A loop proline was the most distinctive residue of the site, with side chains from all three helices of the starting binder gathered around its ring. It belonged to the target, a sequence from a YPDG domain-containing protein of an unclassified Corynebacterium, possibly a single domain of that protein. The structures and binding effects described here, however believable, were computed and not measured.

Target sequence: EPGYEDGSGKPGEDVKVPAPEFKDKDGKDTKAPEGTKFTPGENVPDGVTIDENTGEITVKVPEDAKPGDKITVPVVVTYPDGS

Starting minibinder, 82 residues: GKKETATATVQFDEATFKLLDGAEEEFEKENGEELSSDEIREARRELVKLVGSANIEKFLKENREKYLEILKEVKEKFKKLQ

Predicted starting complex, target first:
């Protein structure tokens, strides 16, 4: 199961959110199957890009954001067909 | 293939944005005029250009008056565009 760490950014910064960590059902670290793809989910804001192969996210922090606001990025993780 | 959804969250640095809001509010109170969204965006862009995103918090703590001067200059620029 994939999981992202939270990011934080300052005005005008491009924030990189590292590739997601994968956990098995026991909570142990594991790796994504080779060929896993990462695509944007619903309602991804402008200024966000997702690396299709790694899942790394880049978010441009708007200069005029408000304190306490956040950007939420849903990412669809598509696993290769394993039969 | 099977699909799952994961969510990433990026929070805005609260300390830096609060200092910006505070300086902008101080300007509005002292000058009796509101800053528009365009004026705020321009002033913040000027500040990012001047000191860099990473240094804004320190700059506002040590040199708040210089940001107030930027706000004044931006306000005057927008008045000339009327």
């Amino acid at each position: 199961e994939p999981g992202y760490e939270d990011g934080s950014g300052k005005p005008g910064e491009d924030v990189k959110v590292p590739a997601p960590e994968f956990k098995d059902k026991d909570g142990k670290d594991t790796k994504a199957p080779e060929g896993t793809k990462f695509t944007p989910g619903e309602n991804v804001p402008d200024g966000v890009t997702i690396d299709e192969n790694t899942g790394e996210i880049t978010v441009k922090v708007p200069e005029d954001a408000k304190p306490g606001d956040k950007i939420t990025v849903p990412v669809v993780v598509t696993y290769p067909d394993g039969s | 293939g099977k699909k799952e959804t994961a969510t990433a969250t990026v929070q805005f640095d609260e300390a830096t944005f609060k200092l910006l809001d505070g300086a902008e509010e101080e300007f509005e109170k002292e000058n009796g005029e509101e800053l528009s969204s365009d004026e705020i965006r321009e002033a913040r862009r000027e500040l990012v250009k001047l000191v860099g995103s990473a240094n804004i918090e320190k700059f506002l703590k040590e040199n708040r008056e210089k940001y107030l001067e930027i706000l004044k200059e931006v306000k005057e620029k927008f008045k000339k565009l009327q």

That proline was the target's P11. The binder's N-terminal strand paired through backbone hydrogen bonds with the target segments from G7 to G9 and from D69 to Y79, while its helices covered the target loops bearing K10 and P11 and running from P62 to P67. Each design was made from, and compared with, the best one so far, called the reference. Edited positions always belong to the binder.

The first design, F to M at position 17, was inferior by the score. In the first helix, the phenylalanine had lain against the target's K10, P11, V61, A65 and P67. Methionine reached K66 but left K10 and V61, and the binder's F12 lost its backbone hydrogen bond to the target's D69. A flexible chain probably filled the space between the loops less well than a flat ring.

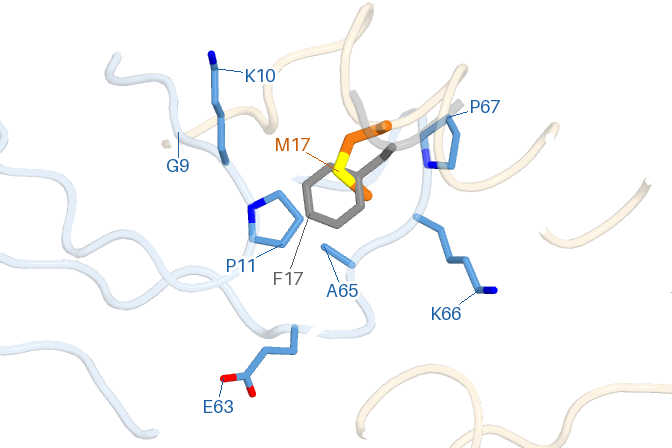
F to M at position 17, with the old side chain in gray, the new one in orange and target residues including K10, P11, A65 and P67 in blue. Only one of the repeated predictions is pictured each time, with dashes for its possible hydrogen bonds; the discussion ignores those that don't recur across predictions.

Changing A to S at position 6, in the strand, left the score about level. Serine kept alanine's contacts with the target's P2 and Y4 and its backbone pairing with V75, adding a hydrogen bond to the backbone of P2. That bond may only have repaid the cost of removing water from the hydroxyl.

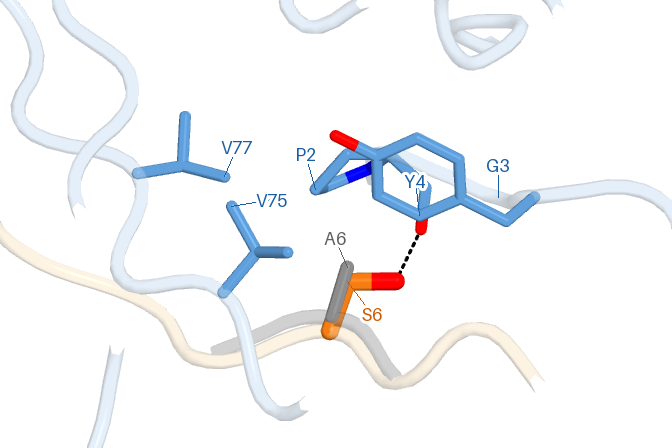
A to S at position 6, near the target's P2, Y4 and V75.

With S to D at position 53, the design was inferior to the reference. This third-helix serine had hydrogen-bonded to the backbone of the target's P11. Aspartate gave up that bond and rested against the target's E13, where like charges probably repelled.

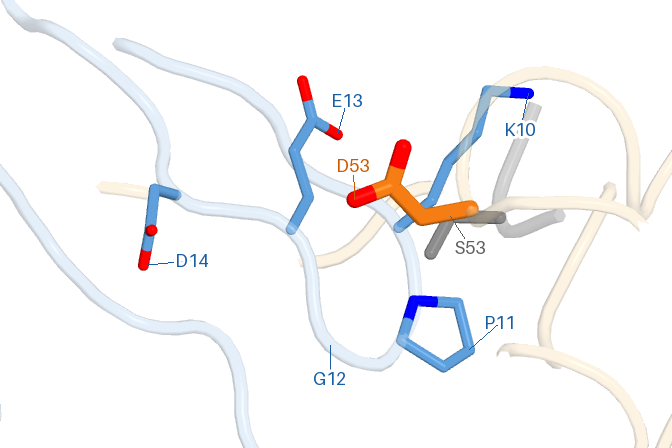
S to D at position 53, beside the target's P11 and E13.

Combining E to N at position 4 with R to E at position 44 gave a far inferior score. No binding mode could be modelled reliably. Previously the strand glutamate had hydrogen-bonded to the target's Y79, and the second-helix arginine to the backbone of its E63 and A65. Reversing the charge beside that acidic loop was a plausible cause, although the edits were not separated.

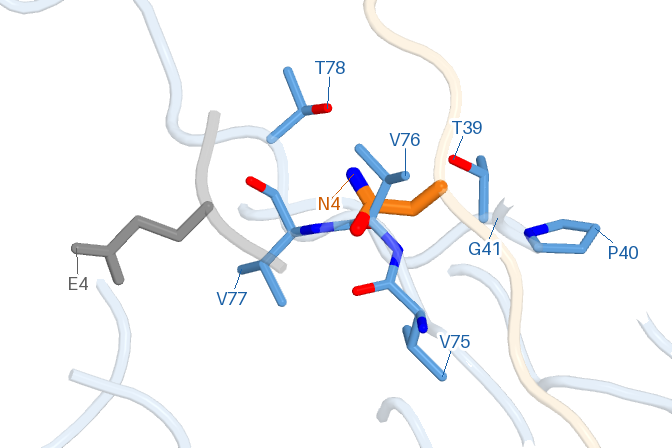
E to N at position 4, laid onto the earlier pose, near the target's V75 to T78.

The edit A to W at position 6 proved superior by the score and became part of the reference. Where alanine had touched only the target's P2 and Y4, the indole also reached G3, P20, F22 and V77, with the backbone bond to V75 intact. Covering this largely nonpolar patch probably accounted for the gain.

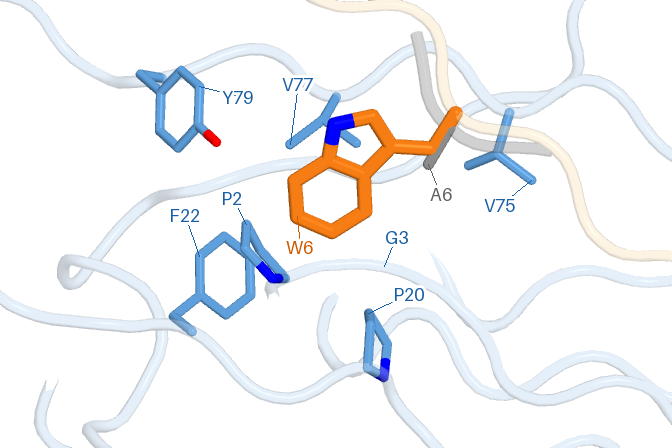
A to W at position 6, among the target's P2, G3, P20, F22 and V77.

A design with W to V at position 6 scored as inferior. Valine retreated to the target contacts that alanine had made, leaving G3, P20, F22 and V77. Although hydrophobic and well suited to a strand, it apparently lacked the necessary reach.

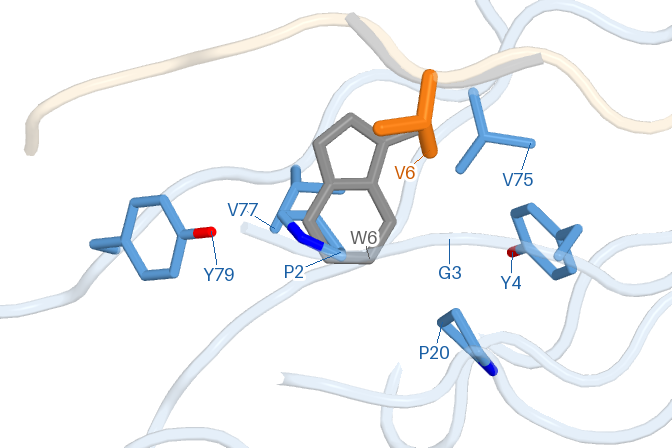
W to V at position 6, near the target's P2, Y4, P20 and V77.

After E to H at position 4, the score was essentially unchanged. Histidine still lay against the target's Y79 and paired with V77, but lacked the glutamate's hydrogen bond to Y79. That bond therefore seemed dispensable.

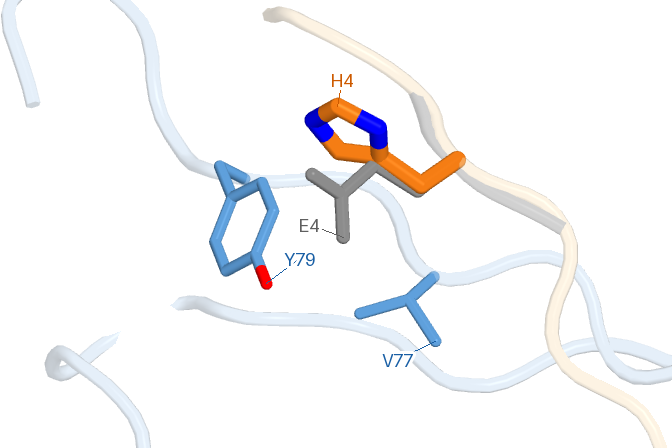
E to H at position 4, beside the target's V77 and Y79.

Together, E to L at position 4 and Q to K at position 11 were superior by the score, and both were carried forward. Leucine offered the target's Y79 a nonpolar neighbour in place of a charged one, which may have suited the aromatic ring. Lysine, further along the strand, kept glutamine's backbone bonds to the target's G7, S8 and G9. The binder's L20 also came to touch the target's P11. This comparison alone could not divide the credit.

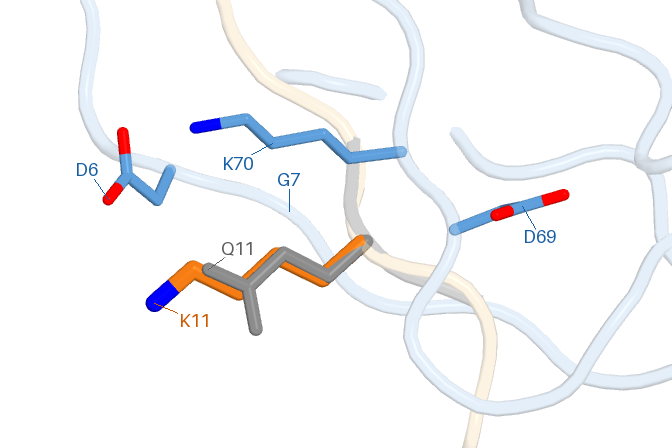
Q to K at position 11, near the target's D6, G7, D69 and K70.

The score judged F to W at position 17 far inferior. Tryptophan hydrogen-bonded to the backbone of the target's A65 but lost phenylalanine's contacts with P11 and V61. The strand also lost backbone bonds to the target's S8 and D69. The larger ring apparently could not sit between the loops and, like methionine, disturbed the adjacent pairing.

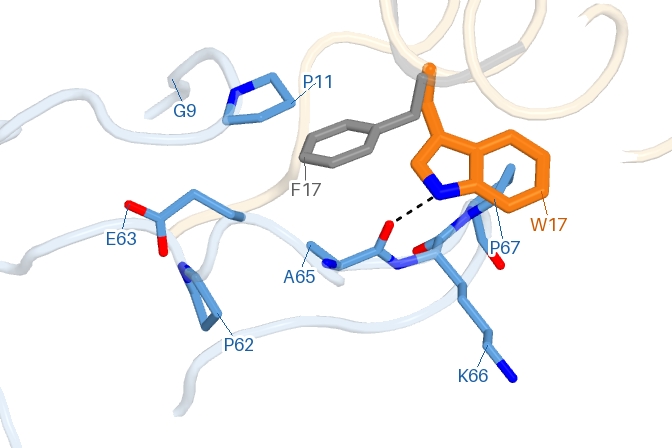
F to W at position 17, with the target's P11 and A65 to P67.

A design carrying T to W at position 5 and S to K at position 53 was far inferior by the score. The complex had no dependable predicted arrangement. The strand threonine had only grazed the target's P74 to V76, whereas the serine had bonded to the backbone of P11 and touched E13. Either larger side chain might have crowded the interface, and neither could be blamed alone.

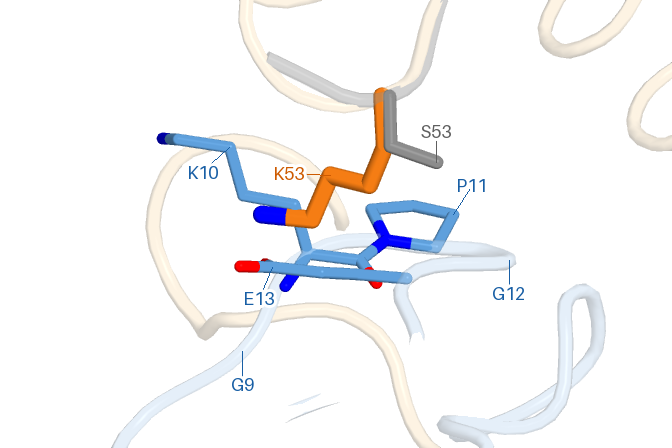
S to K at position 53, laid onto the earlier pose, near the target's K10 to E13.

For R to Y at position 41, the score was far inferior to that of the reference. This second-helix arginine had formed a salt bridge with the target's D64. Tyrosine bonded to the backbone of D64 and touched K66, but the binder adopted a different pose, suggesting that the charge pair had helped to position it.

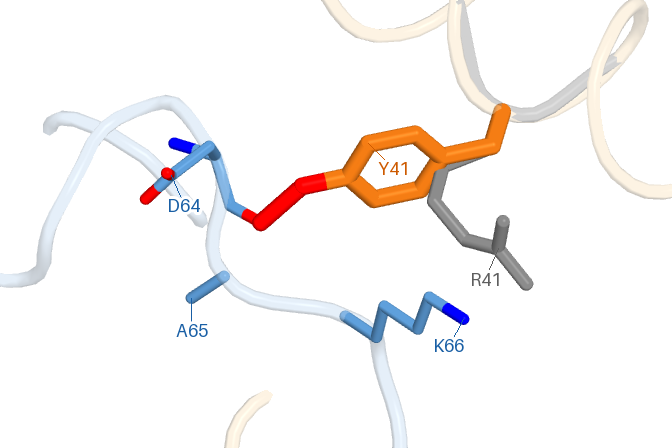
R to Y at position 41, with the old binder laid onto the new pose, near the target's D64 to K66.

Exchanging K to E at position 18 made little difference to the score. Both side chains leaned from the first helix onto the target's P67. The contact probably used the nonpolar stem that they share, leaving the charge unimportant.

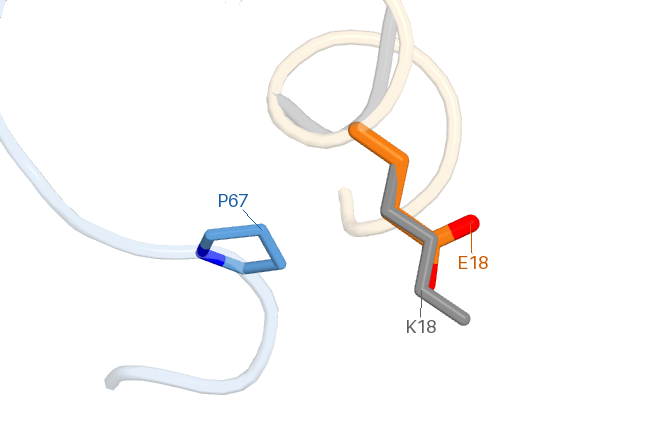
K to E at position 18, beside the target's P67.

The pair A to K at position 8 and K to I at position 11 yielded a far inferior score. The strand appeared to slip by one residue. Position 8 exchanged the target's Y4 and V73 for D6, G7 and T72, while position 11 left G7 to G9 for V61, A65 and D69, formerly partners of the binder's F12. Placing a charge on the strand's inward face and a hydrophobic group on its outward face may have encouraged the slip, though neither edit was tested alone.

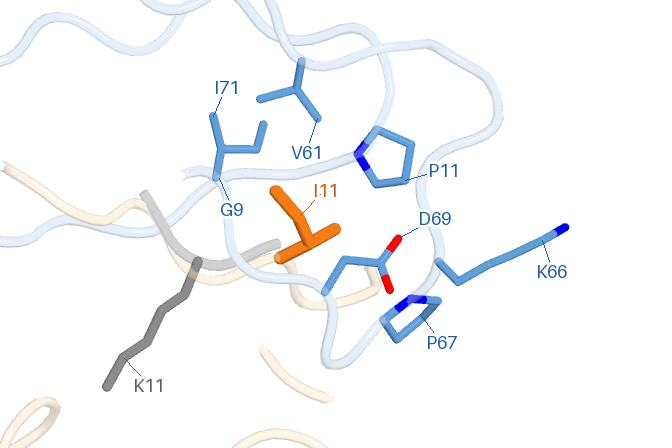
K to I at position 11, with the target's G9, P11, V61, K66 and D69.

With F to V at position 12, at the end of the strand, the design was superior by the score and became the reference. Valine retained the target's V61 and the backbone bond to D69, but gave up P62, A65, K70 and I71. The contacts did not explain the gain; valine's preference for strands, or relief of crowding, may have contributed.

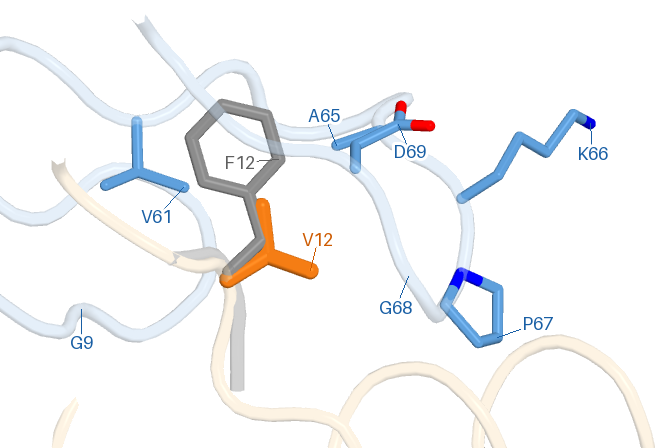
F to V at position 12, near the target's V61, A65 and D69.

An inferior score followed A to I at position 8. Isoleucine kept alanine's contact with the target's Y4 and its pairing with V73, and additionally reached V17, I57 and V75. These hydrophobic contacts brought no benefit, perhaps because the branched side chain was too bulky for a tightly paired stretch.

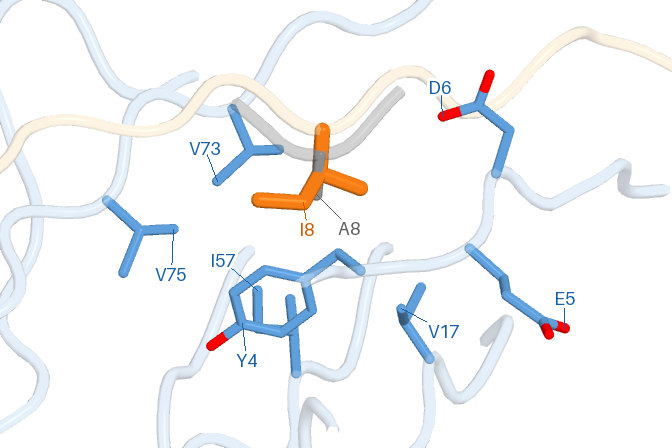
A to I at position 8, among the target's Y4, V17, I57 and V75.

Shortening E to D at position 14 produced a comparable score, and the reference stood. At the start of the first helix, aspartate kept the contact with the target's P67 and added a hydrogen bond to the backbone of G68. Water may have competed for that bond, limiting its value.

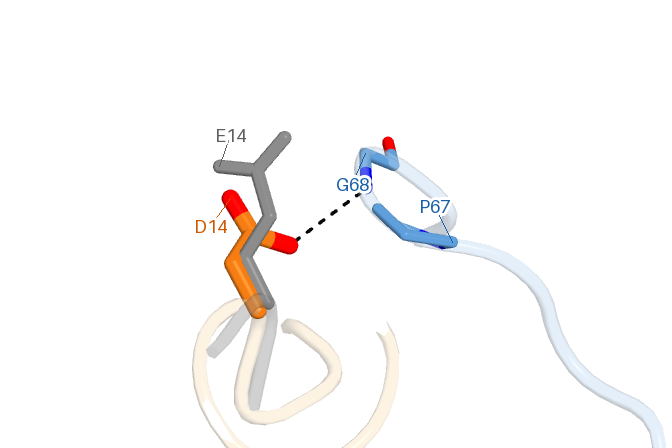
E to D at position 14, beside the target's P67 and G68.

The reversion K to Q at position 11 was about equal to the reference by the score. Either residue touched the target's K70 and made the same backbone bonds to G7, S8 and G9. The earlier paired gain therefore probably came from the binder's L4, although position 12 had changed in the meantime.

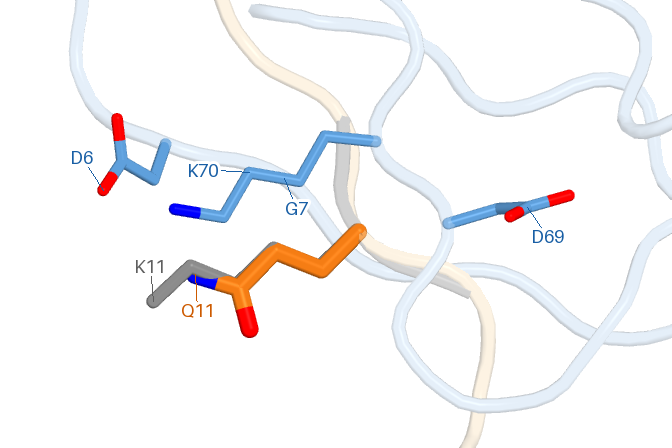
K to Q at position 11, near the target's D6, G7, D69 and K70.

The design with R to F at position 44 was far inferior by the score. Phenylalanine could not donate arginine's hydrogen bonds to the backbone of the target's E63 and A65, and lay against P67 instead. Elsewhere, bonds to the target's S8 and K10 disappeared. As with the earlier design containing glutamate here, the result was consistent with arginine anchoring the second helix to this loop.

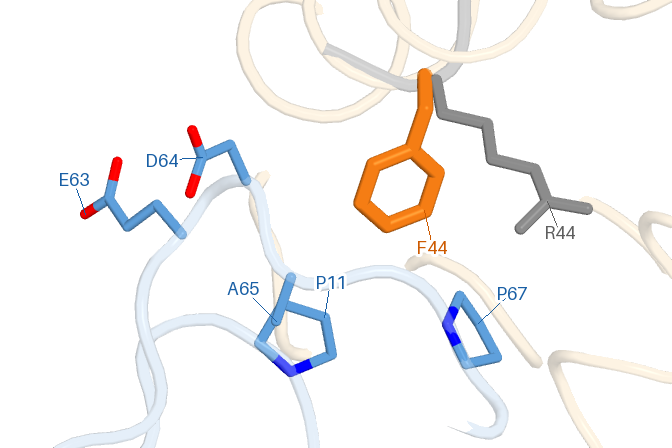
R to F at position 44, with the old binder laid onto the new pose, near the target's E63 to A65 and P67.

The best design overall thus carried E to L at position 4, A to W at position 6, Q to K at position 11 and F to V at position 12, all in the strand. It was far superior to the starting design by the score, and its interface was predicted with confidence.

Final sequence: GKKLTWTATVKVDEATFKLLDGAEEEFEKENGEELSSDEIREARRELVKLVGSANIEKFLKENREKYLEILKEVKEKFKKLQ

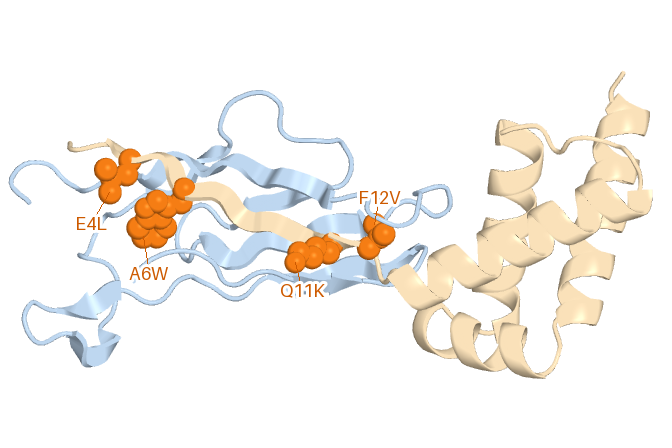
The whole final complex, with the target in pale blue, the binder in pale orange and side chains that differ from the start as orange spheres.

For this target, the predictions favored a binder strand held in register by backbone bonds to both target segments. Along it, they preferred a large aromatic at position 6 over the target's P2, P20 and F22, alanine at position 8, a compact valine at position 12 and probably leucine at position 4 against the target's Y79. In the helices, they favored phenylalanine at position 17 between the target's P11 and P67, serine at position 53 beside P11, and arginines at positions 41 and 44 facing the acidic loop. Positions 11, 14 and 18 tolerated the polar alternatives tried. The predictions argued against extra bulk at positions 8 and 17, an acid beside the target's E13, the loss of either arginine, and edits that shifted the strand's register.